# Fitting a nanobody to a helical surface of ClpS

A surface that mixes oily and polar side chains poses a double problem: a binder must cover the hydrophobic groups while leaving the polar ones either a partner or access to water. The site considered here, on the ATP-dependent Clp protease adapter protein ClpS from Helicobacter, is such a surface. Its helices display leucine, isoleucine, methionine and phenylalanine among acids, amides and histidines.

Target sequence: MPKQNQIENATETLEKLQEPIRYKVILLNDDYTTQDFVIEILQKVFHKGFEESLNLMLQIHHNGRGMCGIYPYDIAETKAMQVRKMAKEKQFPLRAILEKI

Starting nanobody (VHH): QWQLVESGGGLVQAGGSLRLSCTASGRTLRVLASGWYRQTAGNEREWVAFIFLDDGTRYADSVKGRFTISRDNAKNTVYLQMNSLKPEDTAVYYCARVADTPDGSSWEWYWGQGTPVTVSS

Modelled complex:
């Protein structure tokens, strides 16, 4: 059971809490991370096919940022941490941020 | 108008080699990525190989170790060296490039006309 704030049979309150809070995971462009590595991230962390990954990588490069997926907080945070870990292992400064919807 | 001109296709026996070339003519555009697709009769185009601005390369699993993509920026040309060819490599091969639009406000895909490759048994 989640941390107790208010548990009640009020239908109105329960309906407001039923929508999960969702977050965008966004990759930010930089001058050092290679295009090939961005594609690897999109395929391995976000499970995108090659063509979708290529198009999104181009969007990140051209527009400075790209949205990789929308998830509940715990999943979004896990994916962002996976990106940061993989980037750190390759010594790339690639950043992943979360934005609440 | 910016056009991509492919060459190097043809008929070759299994186990043989071909080198495809793709040269851009017309205005010089800022190229973001270059690659090759292929299409067999009755199927969708499938990507084969790509080369990026950072010289990183990607290959479809079916061609890894046999095909090599490269470029010569001075000649505005991208190559696909195809070795150890198999009958299943028979297809029309299309050059693809992703480049900035002339005004720099967006990017677009540009395609060659296709060059047929037939690999006989």

All structures and binding outcomes here are computed predictions, with nothing measured. Residues are numbered sequentially along each chain, without an antibody numbering scheme. Each step makes substitutions in the template, meaning the best design so far, and is judged against it.

## Step 1: F50V

F50V, in the binder's CDR2, is predicted to be a setback. The binder's phenylalanine lies against target F50 and L54, whereas valine reaches only target F50. Binder F52 also loses touch with target F50, suggesting that the smaller side chain leaves this hydrophobic patch poorly covered. The template stays.

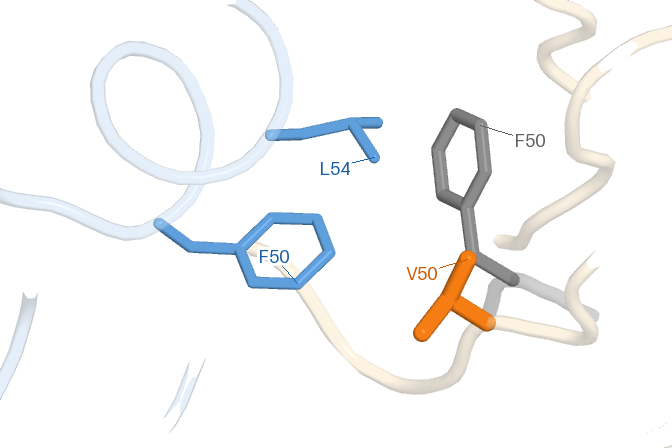
Binder F50V beside target F50 and L54, with the old side chain gray, the new one orange and the target's residues blue. Only one of the repeated predictions is pictured each time, with dashes for its possible hydrogen bonds; the text goes by what most predictions agree on, which may be fewer bonds.

## Step 2: V98I

The V98I variant, altered in CDR3, is expected to bind on par with the template. Valine touches target L58, and the longer isoleucine reaches target L54 as well. The added contact brings no evident benefit, so valine is kept.

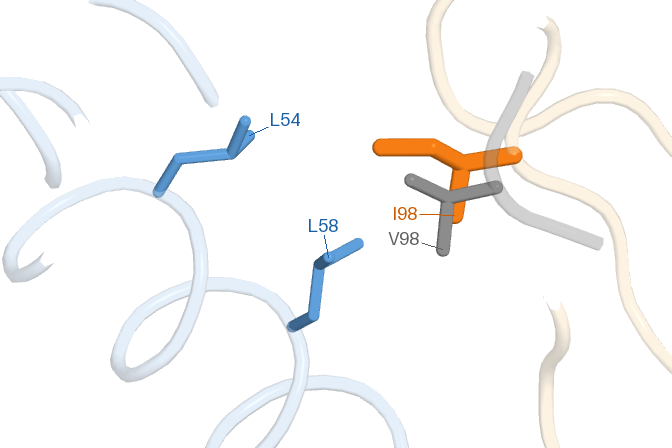
Binder V98I with target L54 and L58.

## Step 3: F52M and S106D

The computed verdict on F52M with S106D: probably a neutral change. Binder F52 spans target Q35, I39, F50 and M57, of which methionine retains only I39. Position 106 just grazes target H62 as either serine or aspartate. A new hydrogen bond from binder D54 to the backbone of target D36 may offset the lost packing, but the two substitutions cannot be judged separately. Neither is carried forward.

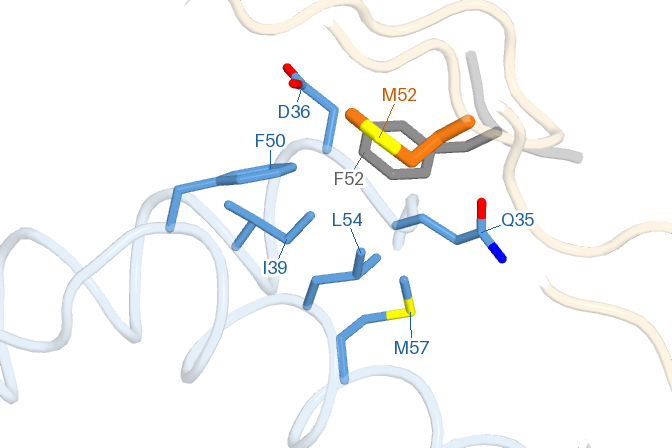
Binder F52M among target Q35, D36, I39, F50, L54 and M57.

## Step 4: G56I

With G56I included, the binder is predicted to underperform the template. Glycine has no stable contact with the target. Isoleucine meets target D36, but binder D54 loses its hydrogen bond to the backbone of target Q35. A branched side chain may distort a loop shape that glycine allows, and it offers an acidic neighbor no polar partner. Glycine stays.

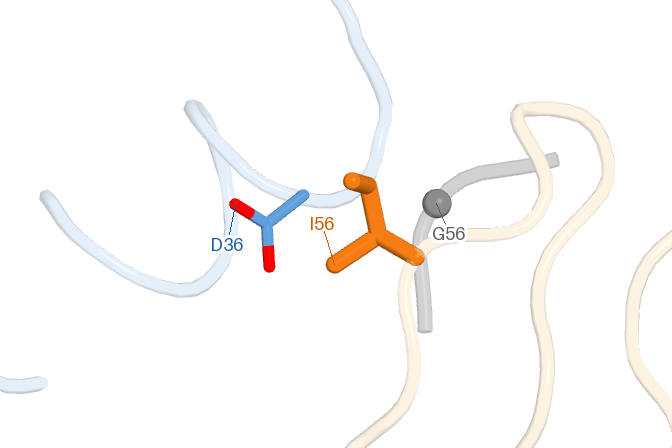
Binder G56I next to target D36.

## Step 5: F52N

F52N is likely a large setback for predicted binding. The original ring contacts target Q35, I39, F50 and M57, while the variant cannot be placed reliably on the target. A short, polar amide is presumably a poor cover for this largely hydrophobic surface. The template is unchanged.

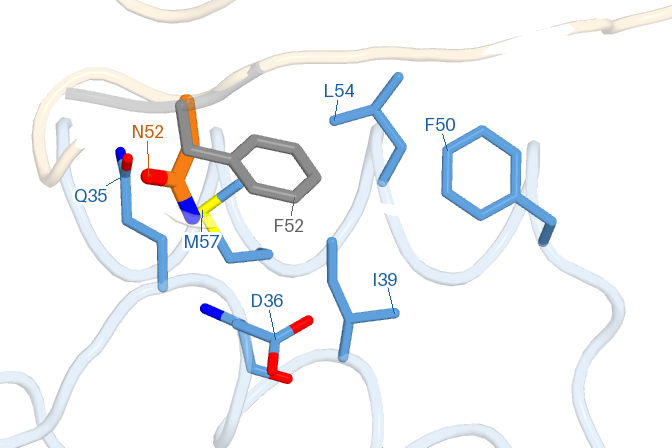
Binder F52N, laid onto the template's pose, near target Q35, I39, F50 and M57.

## Step 6: F50D

The F50D variant is expected to bind far more weakly than the template. Modeling gives no dependable arrangement of the complex, so its contacts are unknown. In the old arrangement, aspartate would put a charge against target F50 and L54, probably shedding water with nothing to repay the cost. The binder keeps F50.

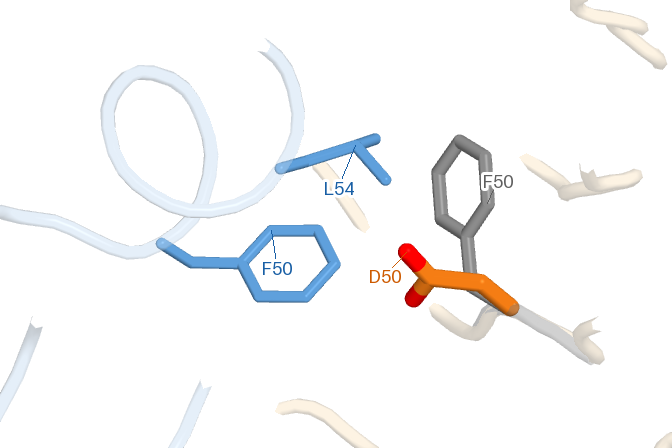
Binder F50D, superimposed on the template's pose, with target F50 and L54.

## Step 7: L53N

The prediction for L53N: probably a better binder. This CDR2 position keeps its backbone hydrogen bond to target Q35 but gives up leucine's packing against that residue. Binder D54 gains a hydrogen bond to the backbone of target D36, while binder R58 loses its bond to target Q43 and binder Y37 its packing against target E51.

A polar side chain may suit this polar edge and let the loop settle, although such mixed changes leave the cause uncertain. The L53N variant becomes the template.

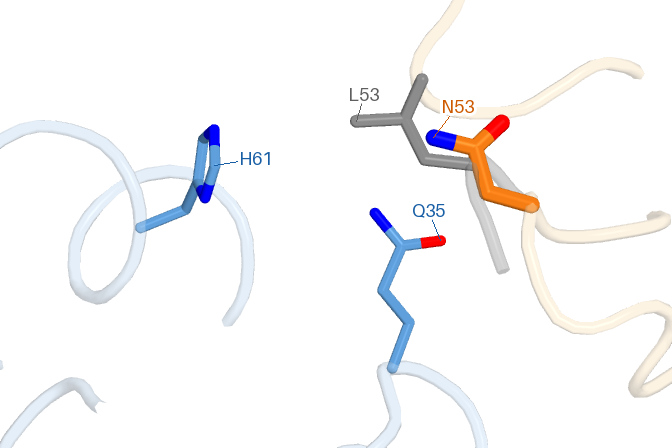
Binder L53N with target Q35 and H61.

## Step 8: N53E

With N53E in place, the binder is predicted to track the template closely. The backbone hydrogen bond to target Q35 persists. Binder A33 and F52 gain contact with target L54, and the backbone of binder D54 bonds to target Q35. In exchange, binder Y37 and W47 lose interactions with target E51, and binder D54 leaves target T34. Gains and losses appear to cancel, and N53 stays.

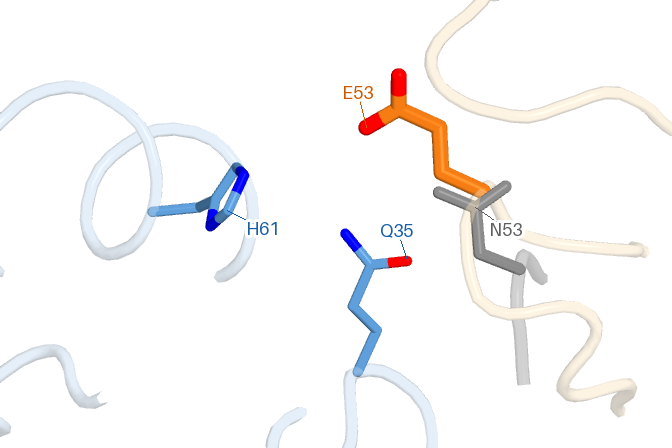
Binder N53E beside target Q35 and H61.

## Step 9: D54L

D54L is predicted to be a setback. The binder's aspartate hydrogen-bonds to the target backbone at Q35 and D36. Leucine still touches target T34, but its side chain cannot form those bonds, and binder N53 loses its backbone bond to target Q35 too. Aspartate thus seems to secure this stretch of CDR2, and it is retained.

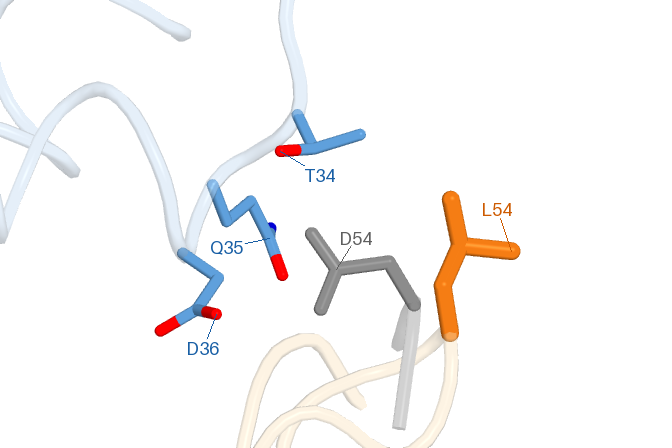
Binder D54L with target T34, Q35 and D36.

## Step 10: S106T

The S106T variant is expected to bind about as well as the template. Either residue hydrogen-bonds to target H62 through its own backbone, which may explain why an extra methyl group matters little. Binder S105 adds a backbone bond to the same histidine without evident benefit. Serine is kept.

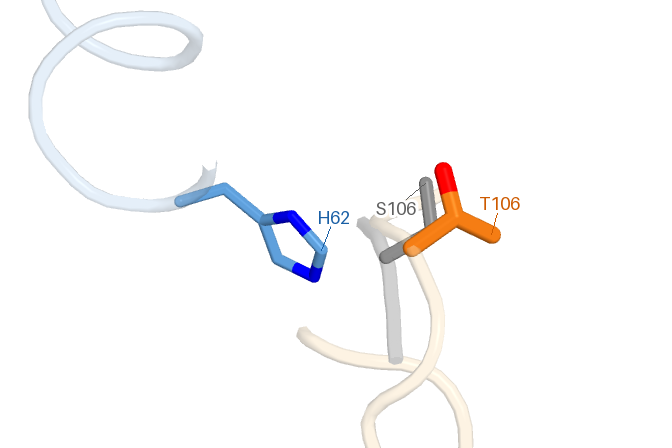
Binder S106T near target H62.

## Step 11: V98A and D100V

The computed verdict on V98A with D100V: probably a better binder. In CDR3, alanine at 98 largely withdraws from target L58, while valine at 100 rests against target H62, which aspartate only brushed. Binder A33 takes over from L32 against target L58, and binder F52 trades target F50 for L54.

Better nonpolar contact with the histidine ring could help, as could room for neighbors to shift, but neither substitution can be credited alone. Both enter the template, joining N53.

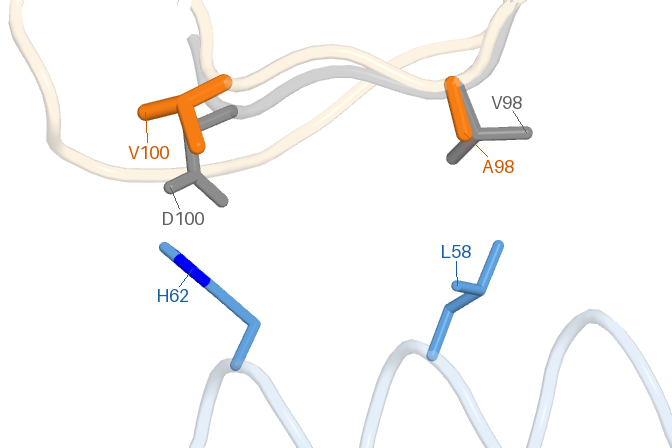
Binder V98A and D100V with target L58 and H62, the old binder laid onto the new pose.

## Step 12: F52P

As long as it carries F52P, the binder is predicted to fall far short of the template. Binder F52 now touches target Q35, D36, I39, L54 and M57, and with proline no trustworthy complex emerges. Proline removes the aromatic surface and restricts the backbone, either of which could disrupt CDR2. Phenylalanine stays.

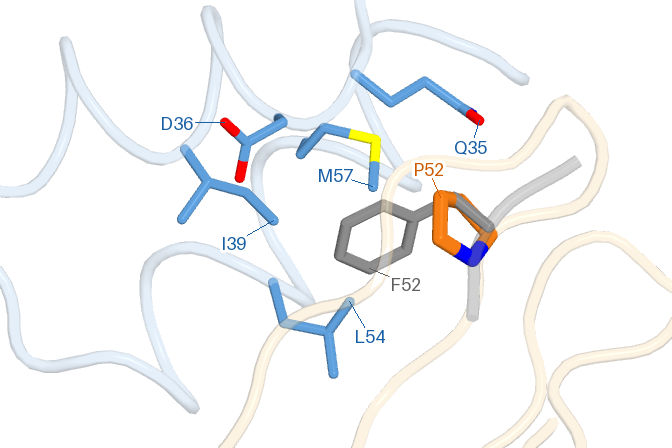
Binder F52P, laid onto the template's pose, among target Q35, D36, I39, L54 and M57.

## Step 13: A33L

A33L, in CDR1, is likely a setback for modeled binding. Alanine touches target L58, and leucine extends to target L54 as well. Although binder L32 and A98 also gain contacts, binder F52 loses target L54 and M57. The larger residue appears to crowd a well-placed neighbor off its patch, so the template keeps alanine.

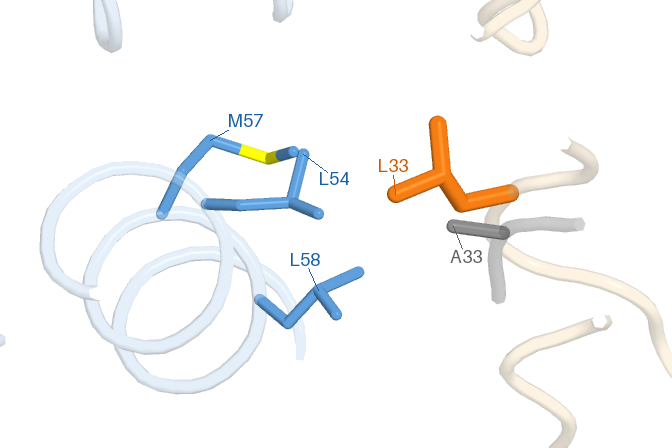
Binder A33L with target L54, M57 and L58.

## Step 14: W107L

The W107L variant is expected to match the template's binding. The CDR3 tryptophan lies across target N55, L58, Q59 and H62, and leucine preserves all but the N55 contact. A medium-sized hydrophobic group seems sufficient here, but with no gain the template is unchanged.

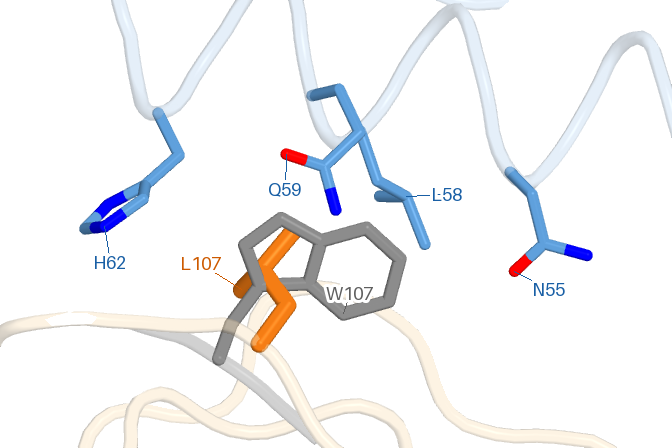
Binder W107L against target N55, L58, Q59 and H62.

## Step 15: R58Y and W109F

The prediction for R58Y with W109F: probably a far worse binder. Tyrosine at 58 still meets target I39 and F50 and hydrogen-bonds to target Q43, but arginine's salt bridge to target D36 and its bond to that residue's backbone disappear. Phenylalanine at 109 keeps target L54 but loses target L58 and, lacking the indole NH, the hydrogen bond to target N55.

Lost polar pairing is a plausible cause, though each substitution's share is unknown. Neither is kept.

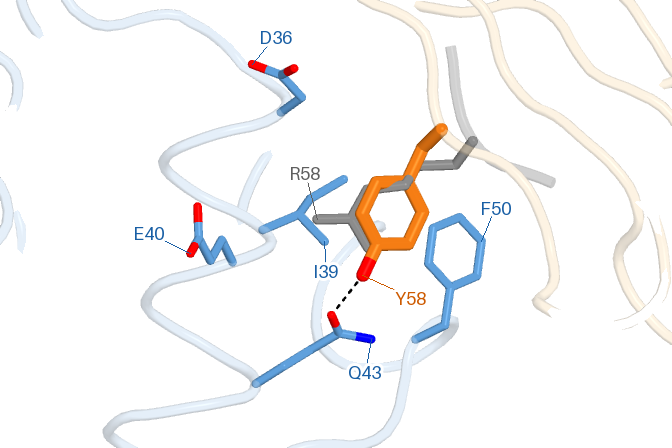
Binder R58Y with target D36, I39, E40, Q43 and F50.

## Step 16: N53E

With N53E added to the template that now holds A98 and V100, the binder is predicted to outbind that template. Glutamate keeps the backbone hydrogen bond to target Q35 and adds one to target H61, plausibly through its longer reach.

In step 8 the same substitution is neutral and makes no such bond. The two templates differ only by V98A and D100V, so its value appears to depend on CDR3. E53 is carried forward.

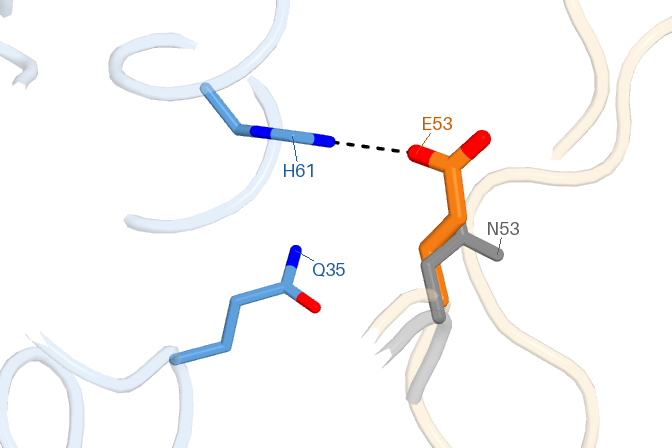
Binder N53E with target Q35 and H61.

## What the predictions favor

The best design is that of step 16. It differs from the start by L53E, V98A and D100V, and is predicted to bind far better, with a confidently modeled interface.

Final sequence: QWQLVESGGGLVQAGGSLRLSCTASGRTLRVLASGWYRQTAGNEREWVAFIFEDDGTRYADSVKGRFTISRDNAKNTVYLQMNSLKPEDTAVYYCARAAVTPDGSSWEWYWGQGTPVTVSS

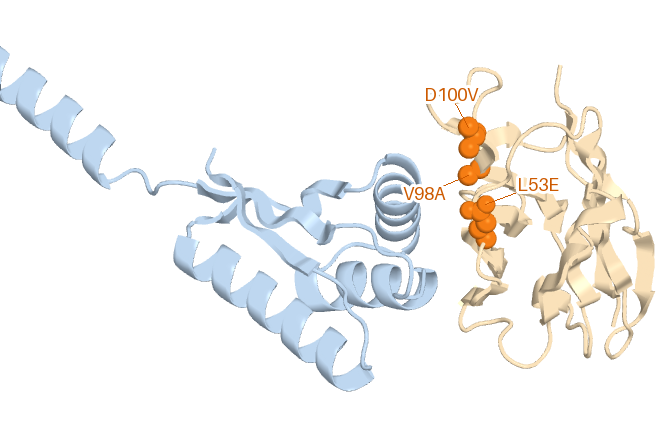
The whole final complex, with ClpS pale blue, the nanobody pale orange and the side chains that differ from the start as orange spheres.

The predictions favor large hydrophobic side chains at binder positions 50 and 52, covering target I39, F50, L54 and M57. Phenylalanine serves at both, and methionine at 52 is tolerated alongside S106D. Toward target L58 and H62, they favor a small residue at binder 33, the A98 and V100 pair, and either tryptophan or leucine at 107.

Around this core, they favor matched polar partners. Binder D54 bonds to the backbone of target Q35, and binder E53 reaches target H61 when A98 and V100 are present. Binder R58 and W109, tested only together, pair with target D36 and N55 respectively. The binder's framework residues Y37 and W47 meet target E51, though their importance is untested.

The substitutions to avoid, by these predictions, are valine or aspartate at binder 50, asparagine or proline at 52, bulky aliphatic groups at 33 or 56, and those that strip polar bonds from 54 or from 58 and 109 together. Extra contact alone is a poor guide on this target, because a new side chain must also leave its neighbors well placed.